# Side-chain changes in a minibinder for a DUF951 protein

The target is a DUF951 domain-containing protein from Criibacterium, possibly a single domain of it.

Target sequence: MEIKKSNEIAGKYLVLDNANEVASFIFQKQELEPYSNIKNGKWLSNFDYVSIYNIQTGINSSDLVDKIITLAINTCKKKQIRSLRSHIIKNNDEYKTILKSHGFKHCGFVNIEEIEYAAYELLVIPYVLGDRVMLKKEHPCGGNTFKISRLGMDIKLECEKCGSIVWLKRSDLNKRVKKRL

Starting minibinder: MYLQNDDGQYFKFTEEDYLAGNYDPNDLDEPVELDEEQILEAFYYDLRLRQGFSEEETQLIISFYKQFDEQ

Predicted starting complex, target first:
Amino acid sequence: MEIKKSNEIAGKYLVLDNANEVASFIFQKQELEPYSNIKNGKWLSNFDYVSIYNIQTGINSSDLVDKIITLAINTCKKKQIRSLRSHIIKNNDEYKTILKSHGFKHCGFVNIEEIEYAAYELLVIPYVLGDRVMLKKEHPCGGNTFKISRLGMDIKLECEKCGSIVWLKRSDLNKRVKKRL
Amino acid sequence: MYLQNDDGQYFKFTEEDYLAGNYDPNDLDEPVELDEEQILEAFYYDLRLRQGFSEEETQLIISFYKQFDEQ
């Protein structure tokens, strides 16, 4: 099995099995204007993102779609691209299940050429040193903005108003983040 | 041997340490800078050893990574 960049469409890749095309998909770092107009929700971040979409297999092959999503995630992580976004036609439950199995979150809906799509995002790199986050619960000093000063199994956060230190597990931090600054 | 943690940082440790579980790359505070060849080596071992992909799957993932043009 091979993957080749399309010569005809920017950001399009072809999946070949013994020289026969068995799938195609778009994977590109380009802002999509419809993503700025997301409805009934919001994206998890304002990070620069890569989008993956229009995964076409000729048949609904969950194994091949799963491999394509895996390729995308590993490429983003290695390239230090923090966000991976996708949009899927609303009635495609198989693709939604595969995205959710990789940790994608449903973020709302986008309209592209009069078609409504369910919008999904995965934060491939959710936290880096120096990130600033707003938490749902204020620190006792009245501040709610924190700077990440250590990463690991536990995350060290420093309140930007008073300098107090808070330690949170990644799972707890994920639940408490209101906004990523 | 180099492995990437969940935050994208690279750390040097031995294969023996990894297999014995004596080393958690997420606990290191001082990442190392790698050249392109070392980054590809770390990517290969992360895919094969940490994620458990086959050699064929690993080469497919690396091939795609090399083709991706960010702009």

All structures and binding effects here are computed predictions, not measurements.

## Round 1: Phe64Tyr

Q: How is Phe64Tyr predicted to alter the binder's recognition of the target?

A: Recognition worsens sharply against the reference, the best design so far, which remains the starting binder. Phe64, in the binder's third helix, nestles among target Ile3, Tyr13, Phe25, Phe27, Leu71 and Thr75. The tyrosine variant cannot be placed reliably, but this largely nonpolar pocket plausibly accommodates an added hydroxyl poorly.

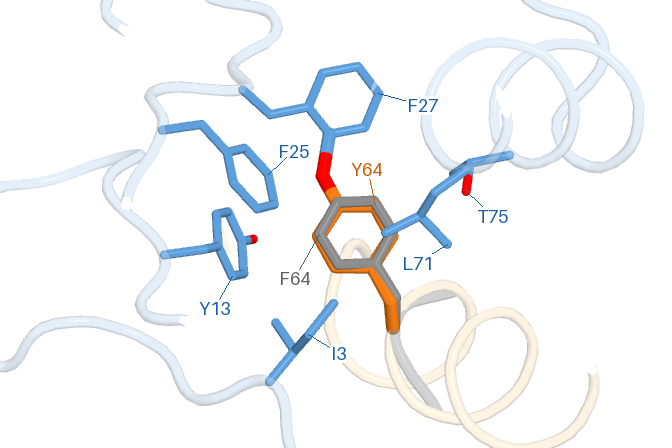
Phe64Tyr among target Ile3, Tyr13, Phe25, Phe27, Leu71 and Thr75, with the old side chain gray, the new one orange and target residues blue. Throughout, dashed lines are the polar contacts of just the one model drawn; the text follows the consensus of the predictions, so the two can differ.

## Round 2: Phe64Trp

Q: Is the Phe64Trp variant's predicted binding stronger or weaker?

A: Weaker, and again the binding position is uncertain. Tryptophan is aromatic too, but its larger ring system may not fit the space that phenylalanine fills. The reference stands.

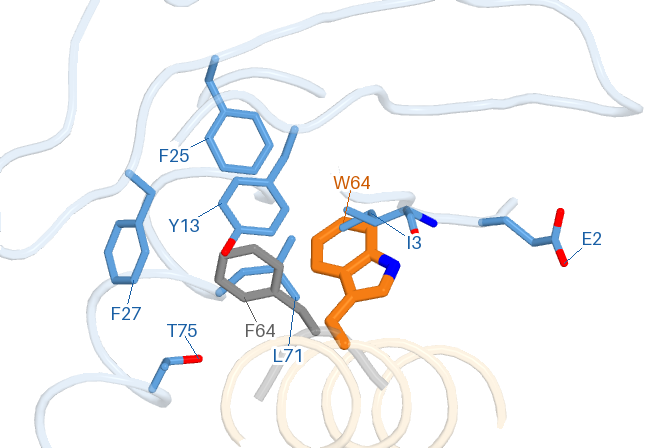
Phe64Trp laid onto the earlier design's pose, near target Ile3, Tyr13, Phe25 and Phe27.

## Round 3: Tyr10Phe

Q: Tyr10Phe would impair predicted recognition. True?

A: Not true; recognition stays steady. Tyr10, in the binder's second strand, hydrogen-bonds to target Lys78, whereas phenylalanine lacks the hydroxyl and only grazes the lysine. That bond seems to contribute little. The reference keeps tyrosine.

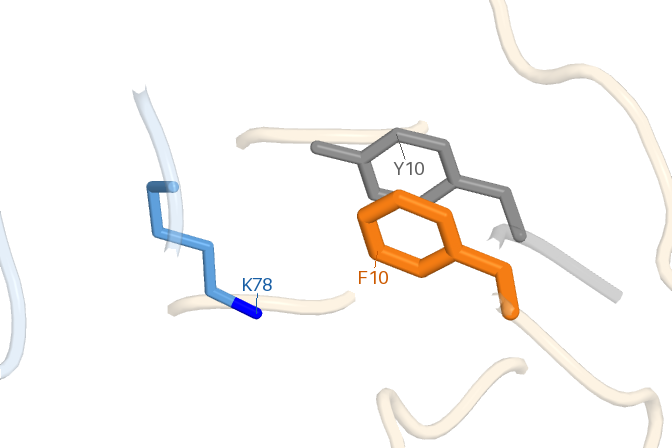
Tyr10Phe beside target Lys78.

## Round 4: Gln9Tyr/Asp27Ala

Q: What does Gln9Tyr/Asp27Ala do to predicted recognition?

A: Recognition is essentially unchanged. In the binder's second strand, Gln9 just brushes target Leu129; tyrosine rests against Leu129 and Leu151 and hydrogen-bonds to the Leu129 backbone. Binder loop position 27 has no lasting contact either way. The added contacts bring no net benefit, and neither change is kept.

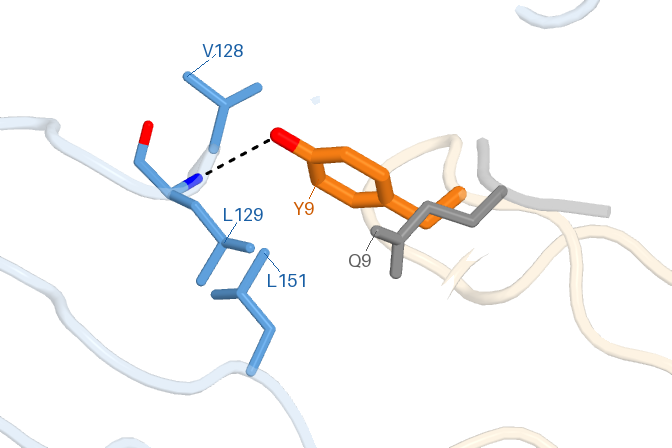
Gln9Tyr near target Val128, Leu129 and Leu151.

## Round 5: Gln67Trp

Q: Which word fits the Gln67Trp variant's modelled binding: stronger or weaker?

A: Weaker. Gln67, in the binder's third helix, hydrogen-bonds to the backbone of target Ile3 and Lys5. Tryptophan only skims these residues and target Tyr13. Contacts also shift elsewhere, with binder Glu70 leaving target Lys79, but the lost amide bonds are a likely cause. Glutamine stays.

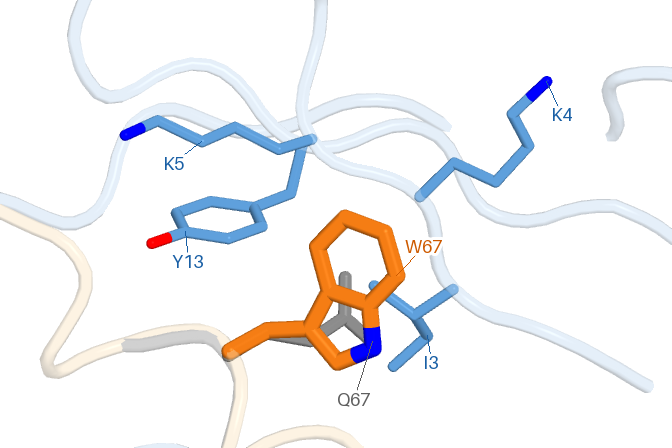
Gln67Trp near target Ile3, Lys4, Lys5 and Tyr13.

## Round 6: Leu47Glu/Phe68Tyr

Q: Leu47Glu/Phe68Tyr would be expected to impair recognition. True?

A: True, recognition would suffer. In the binder's second helix, Glu47 hydrogen-bonds to target Asn74, which leucine merely leaned against, while binder Gln51 loses its own bond there. Phe68, in the loop after the third helix, touches target Phe27, Val50, Thr75, Lys79 and Ile81; tyrosine gives up the nonpolar Val50 and Ile81. Either change could be responsible, and both are dropped.

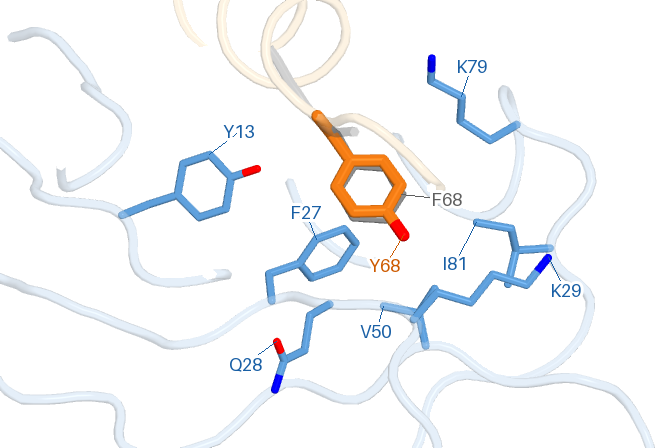
Phe68Tyr near target Phe27, Val50, Lys79 and Ile81.

## Round 7: Phe64Lys

Q: How does Phe64Lys alter modelled recognition?

A: Recognition worsens greatly, and no dependable bound arrangement emerges. Lysine removes the ring from the target's pocket around Phe25, Phe27 and Leu71 and brings a charge that would probably be costly to bury. The reference retains Phe64.

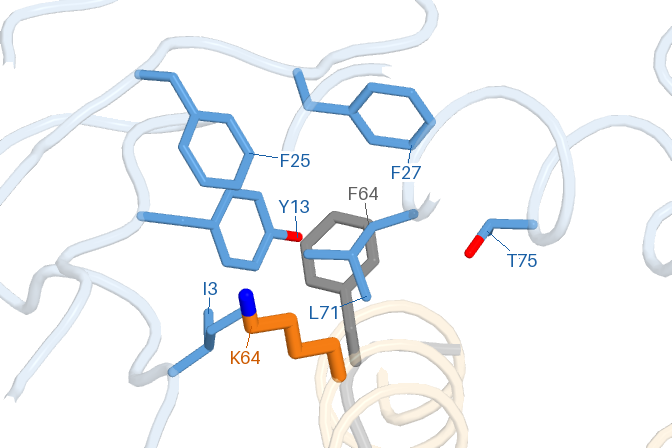
Phe64Lys laid onto the earlier design's pose, near target Phe25, Phe27 and Leu71.

## Round 8: Glu56Asp/Glu70Val

Q: Should we expect stronger or weaker binding from Glu56Asp/Glu70Val?

A: Stronger, and this becomes the reference. Position 56, in the binder's third helix, makes no persistent contact before or after. In the binder's tail, Val70 keeps glutamate's contact with target Lys79 and adds Ile81, a natural partner for a nonpolar side chain. Binder Phe68 gains a backbone hydrogen bond to target Lys79, and the salt bridge to target Arg170 passes from binder Asp7 to Asp6. Valine is a plausible contributor, though it is not tested alone.

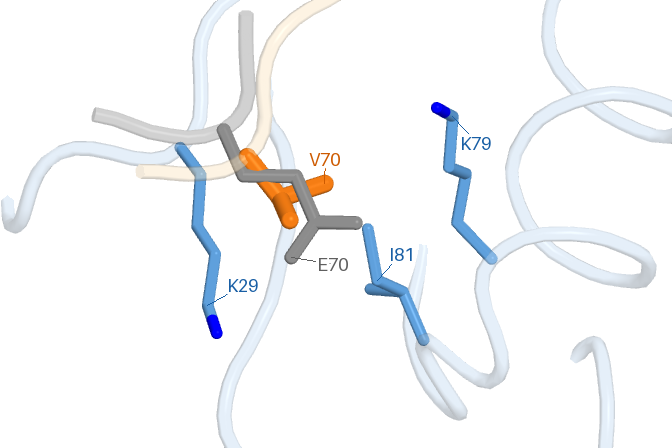
Glu70Val near target Lys29, Lys79 and Ile81.

## Round 9: Tyr65Arg/Val70Ala

Q: Tyr65Arg/Val70Ala would harm modelled recognition. True?

A: True, and severely. Tyr65, in the binder's third helix, lies along target Lys78 and Lys79; arginine keeps only Lys78 and puts positive charge beside both. Ala70 loses valine's hold on target Lys79 and Ile81. Binder Asp69 gains a salt bridge to that Lys79, but Phe68 loses its backbone bond there and its contact with target Val50. Repulsion and lost nonpolar contact may both matter. The pair is discarded.

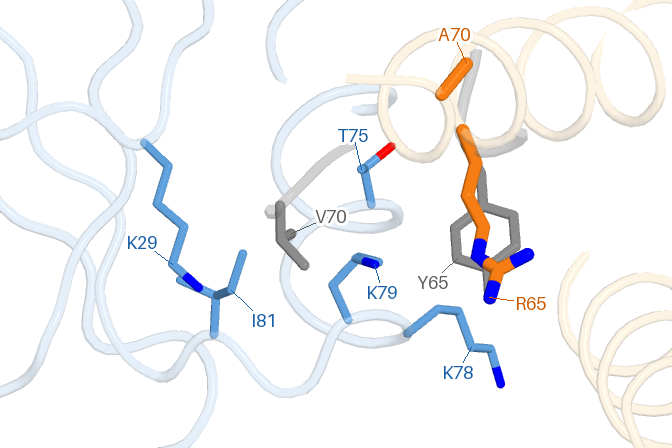
Tyr65Arg/Val70Ala near target Thr75, Lys78, Lys79 and Ile81.

## Round 10: Asp7Tyr

Q: How should Asp7Tyr affect recognition, according to the predictions?

A: Recognition improves, giving a new reference. Asp7, in the loop between the binder's first two strands, touches target Leu129 and hydrogen-bonds to its backbone. Tyrosine instead settles against target Tyr127, Leu151, Gly152, Ile155 and Arg170 and bonds to the Gly152 backbone. A ring with a polar tip appears to suit this mixed surface. Binder Gln4 and Asn5 also gain hydrogen bonds to target Lys77, while binder Leu47 leaves target Asn74.

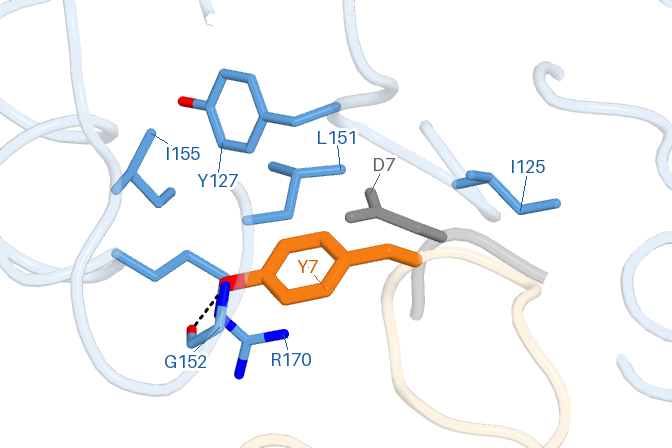
Asp7Tyr near target Tyr127, Leu151, Gly152, Ile155 and Arg170, with the old binder laid onto the new pose.

## Round 11: Phe64Ile/Phe68Tyr

Q: Is computed binding stronger or weaker with Phe64Ile/Phe68Tyr?

A: Much weaker. Binder Ile64 reaches only target Ile3 and Tyr13, abandoning Phe25, Phe27, Leu71 and Thr75. Binder Tyr68 gains a hydrogen bond to the backbone of target Lys29 but loses its contacts with Lys79. The pocket around position 64 seems to need shape as well as nonpolar character, although the second change clouds that inference. The reference stands.

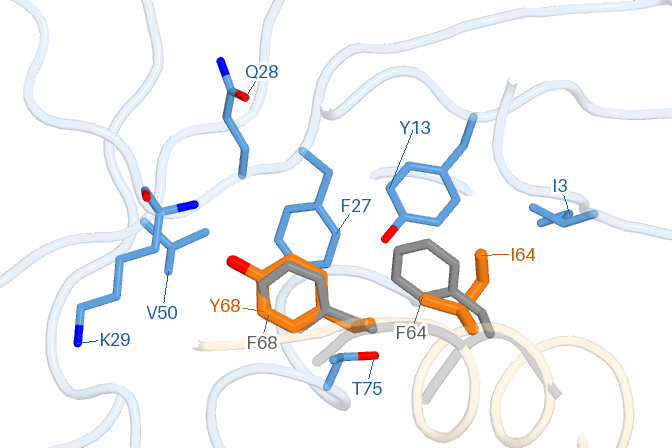
Phe64Ile/Phe68Tyr near target Ile3, Tyr13, Phe27, Lys29 and Val50.

## Round 12: Gln51Leu/Phe68His

Q: Gln51Leu/Phe68His would weaken predicted recognition. True?

A: True, by a wide margin. In the binder's second helix, Leu51 cannot make glutamine's hydrogen bond to target Asn74. The smaller, more polar His68 bonds to target Tyr13 and keeps Phe27, but no longer rests on Gln28, Val50, Thr75 or Lys79. New contacts from binder Asp46 and Val70 do not compensate. The blame cannot be divided, and neither change is kept.

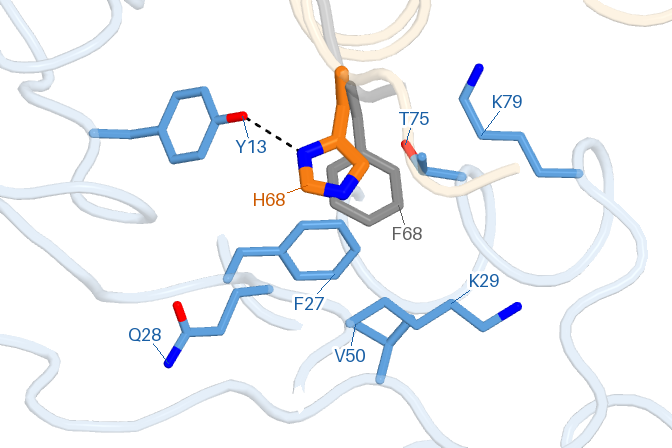
Phe68His near target Tyr13, Phe27, Val50 and Thr75.

## Round 13: Asp35Asn

Q: How does Asp35Asn change computed recognition?

A: Recognition is about the same. Neither side chain at this binder loop position engages the target consistently, so removing the charge presumably matters little. The reference keeps Asp35.

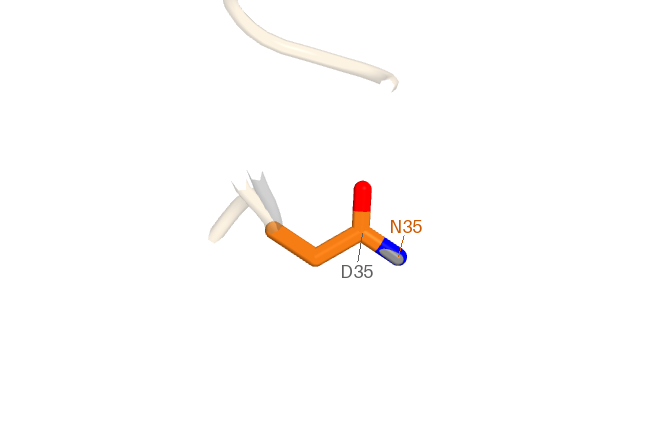
Asp35Asn, with no target residue close enough to be drawn.

## Round 14: Asp27Gly

Q: Pick the word for the Asp27Gly variant's predicted binding: stronger or weaker?

A: Neither; about equal. Binder loop position 27 has no stable contact as aspartate or glycine, and binder Phe68 loses contact with target Gln28 at no evident cost. Aspartate stays.

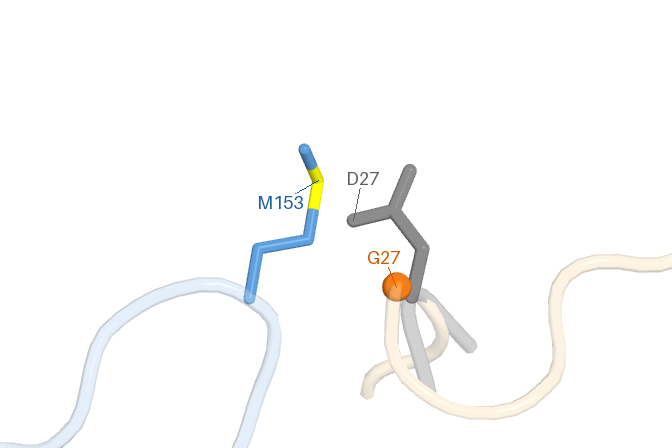
Asp27Gly near target Met153.

## Round 15: Asp46Gln

Q: Asp46Gln would impair computed recognition. True?

A: True, and heavily. Asp46, in the binder's second helix, only grazes target Asn74 and Lys78, and glutamine grazes just Lys78. These contacts do not explain so large a drop. The negative charge may help near the target's lysines, since Asp46 forms a salt bridge to Lys78 in some other variants. The change is rejected.

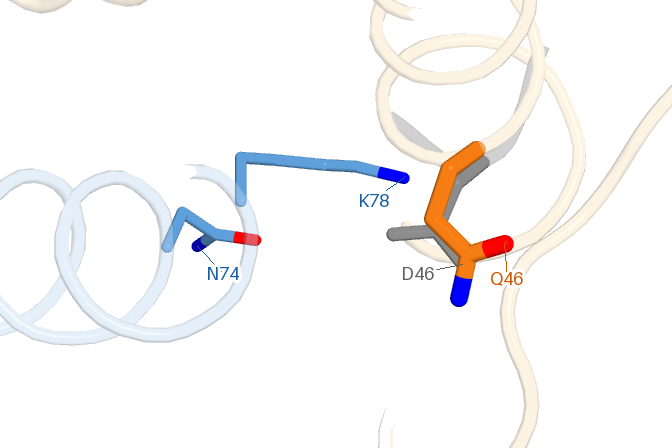
Asp46Gln near target Asn74 and Lys78.

## Round 16: Asp17Glu/Val70Pro

Q: What effect is Asp17Glu/Val70Pro predicted to have on recognition?

A: Recognition improves, and the pair is carried forward. Position 17, in the binder's first helix, has no lasting contact in either form. Pro70 touches target Lys79 and Ile81 as valine did, and may stiffen the binder's tail. Binder Phe68 exchanges target Gln28 for Ile81, while binder Asp27 and Asp46 gain salt bridges to target Arg150 and Lys78, respectively. Neither change can be credited alone.

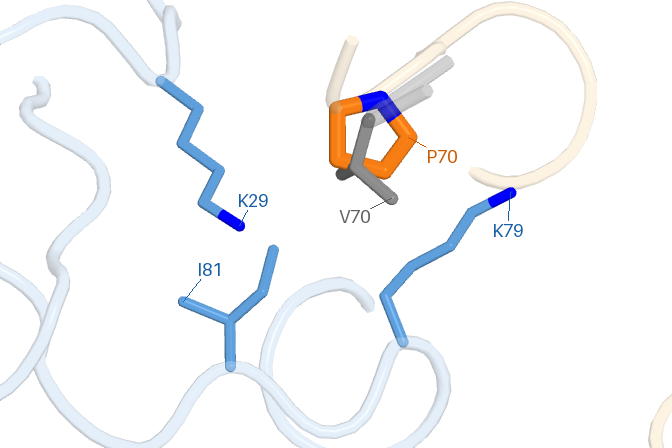
Val70Pro near target Lys29, Lys79 and Ile81.

## Round 17: Phe68Ile

Q: Is the Phe68Ile variant expected to bind more strongly or more weakly?

A: More weakly. Isoleucine keeps target Phe27, Thr75 and Lys79 and adds Tyr13, but loses Val50 and Ile81. Binder Asp27 also loses its salt bridge to target Arg150. The shorter, branched side chain apparently spans this patch less well than a flat ring. Phe68 stays.

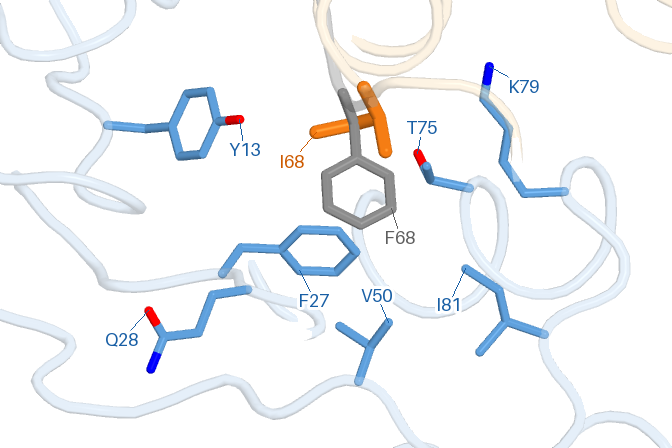
Phe68Ile near target Tyr13, Phe27, Val50 and Ile81.

## Round 18: Ile39Lys/Phe68Trp

Q: Ile39Lys/Phe68Trp is predicted to impair recognition. True?

A: True, drastically. Ile39, in the binder's second helix, brushes target Lys78, whereas lysine makes no regular contact and might be repelled. Trp68 keeps phenylalanine's neighbours, adds target Tyr13 and Gln28, and hydrogen-bonds to the Phe27 backbone. Yet binder positions 65 and 68 lose their backbone bonds to target Lys79, Asn26 its bond to target Met153, and Asp46 its salt bridge to target Lys78. Bulk, charge or both may unsettle the interface. The reference stands.

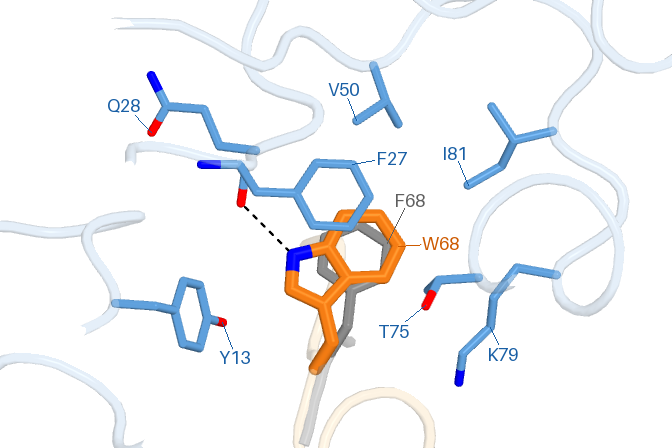
Phe68Trp near target Tyr13, Phe27, Gln28, Val50 and Lys79.

## The final design

The best design is that of round 16, carrying Asp7Tyr/Asp17Glu/Glu56Asp/Glu70Pro relative to the start. Its predicted binding is far better than the starting binder's, and its interface is modelled with confidence.

Final sequence: MYLQNDYGQYFKFTEEEYLAGNYDPNDLDEPVELDEEQILEAFYYDLRLRQGFSEDETQLIISFYKQFDPQ

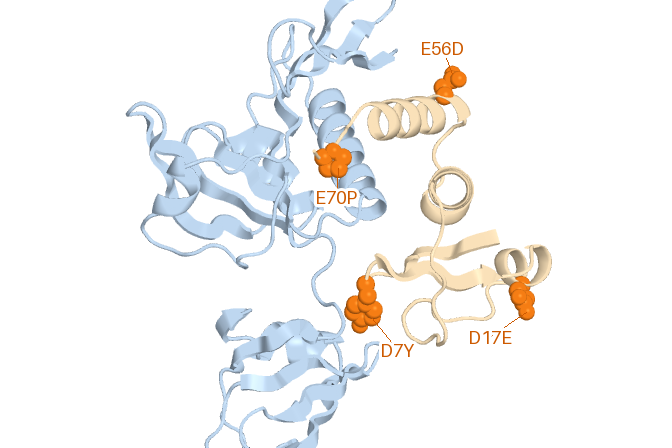
The final complex, with the target pale blue, the binder pale orange and side chains that differ from the start as orange spheres.

## What this target wants from a binder

The predictions favor phenylalanine at binder position 64, in the pocket lined by target Ile3, Tyr13, Phe25, Phe27, Leu71 and Thr75. They also favor it at 68, across target Phe27, Val50 and Ile81. Every variant replacing either ring fares worse, though at 68 only isoleucine is tested alone.

Around these anchors, they favor glutamine at binder position 67 for the backbone of target Ile3 and Lys5, tyrosine at 7 for the surface around target Leu151 and Gly152, and aspartate at 46 near target Lys78. Paired changes suggest, less firmly, proline or valine at 70 against target Ile81, tyrosine at 65 along target Lys78 and Lys79, and glutamine at 51 for target Asn74. Binder positions 10, 27 and 35 tolerate the changes tried.

The predictions argue against extra bulk or polarity at the phenylalanine anchors and, tentatively, against positive charge near target Lys78 and Lys79. Additional contacts alone are no guarantee of better predicted binding.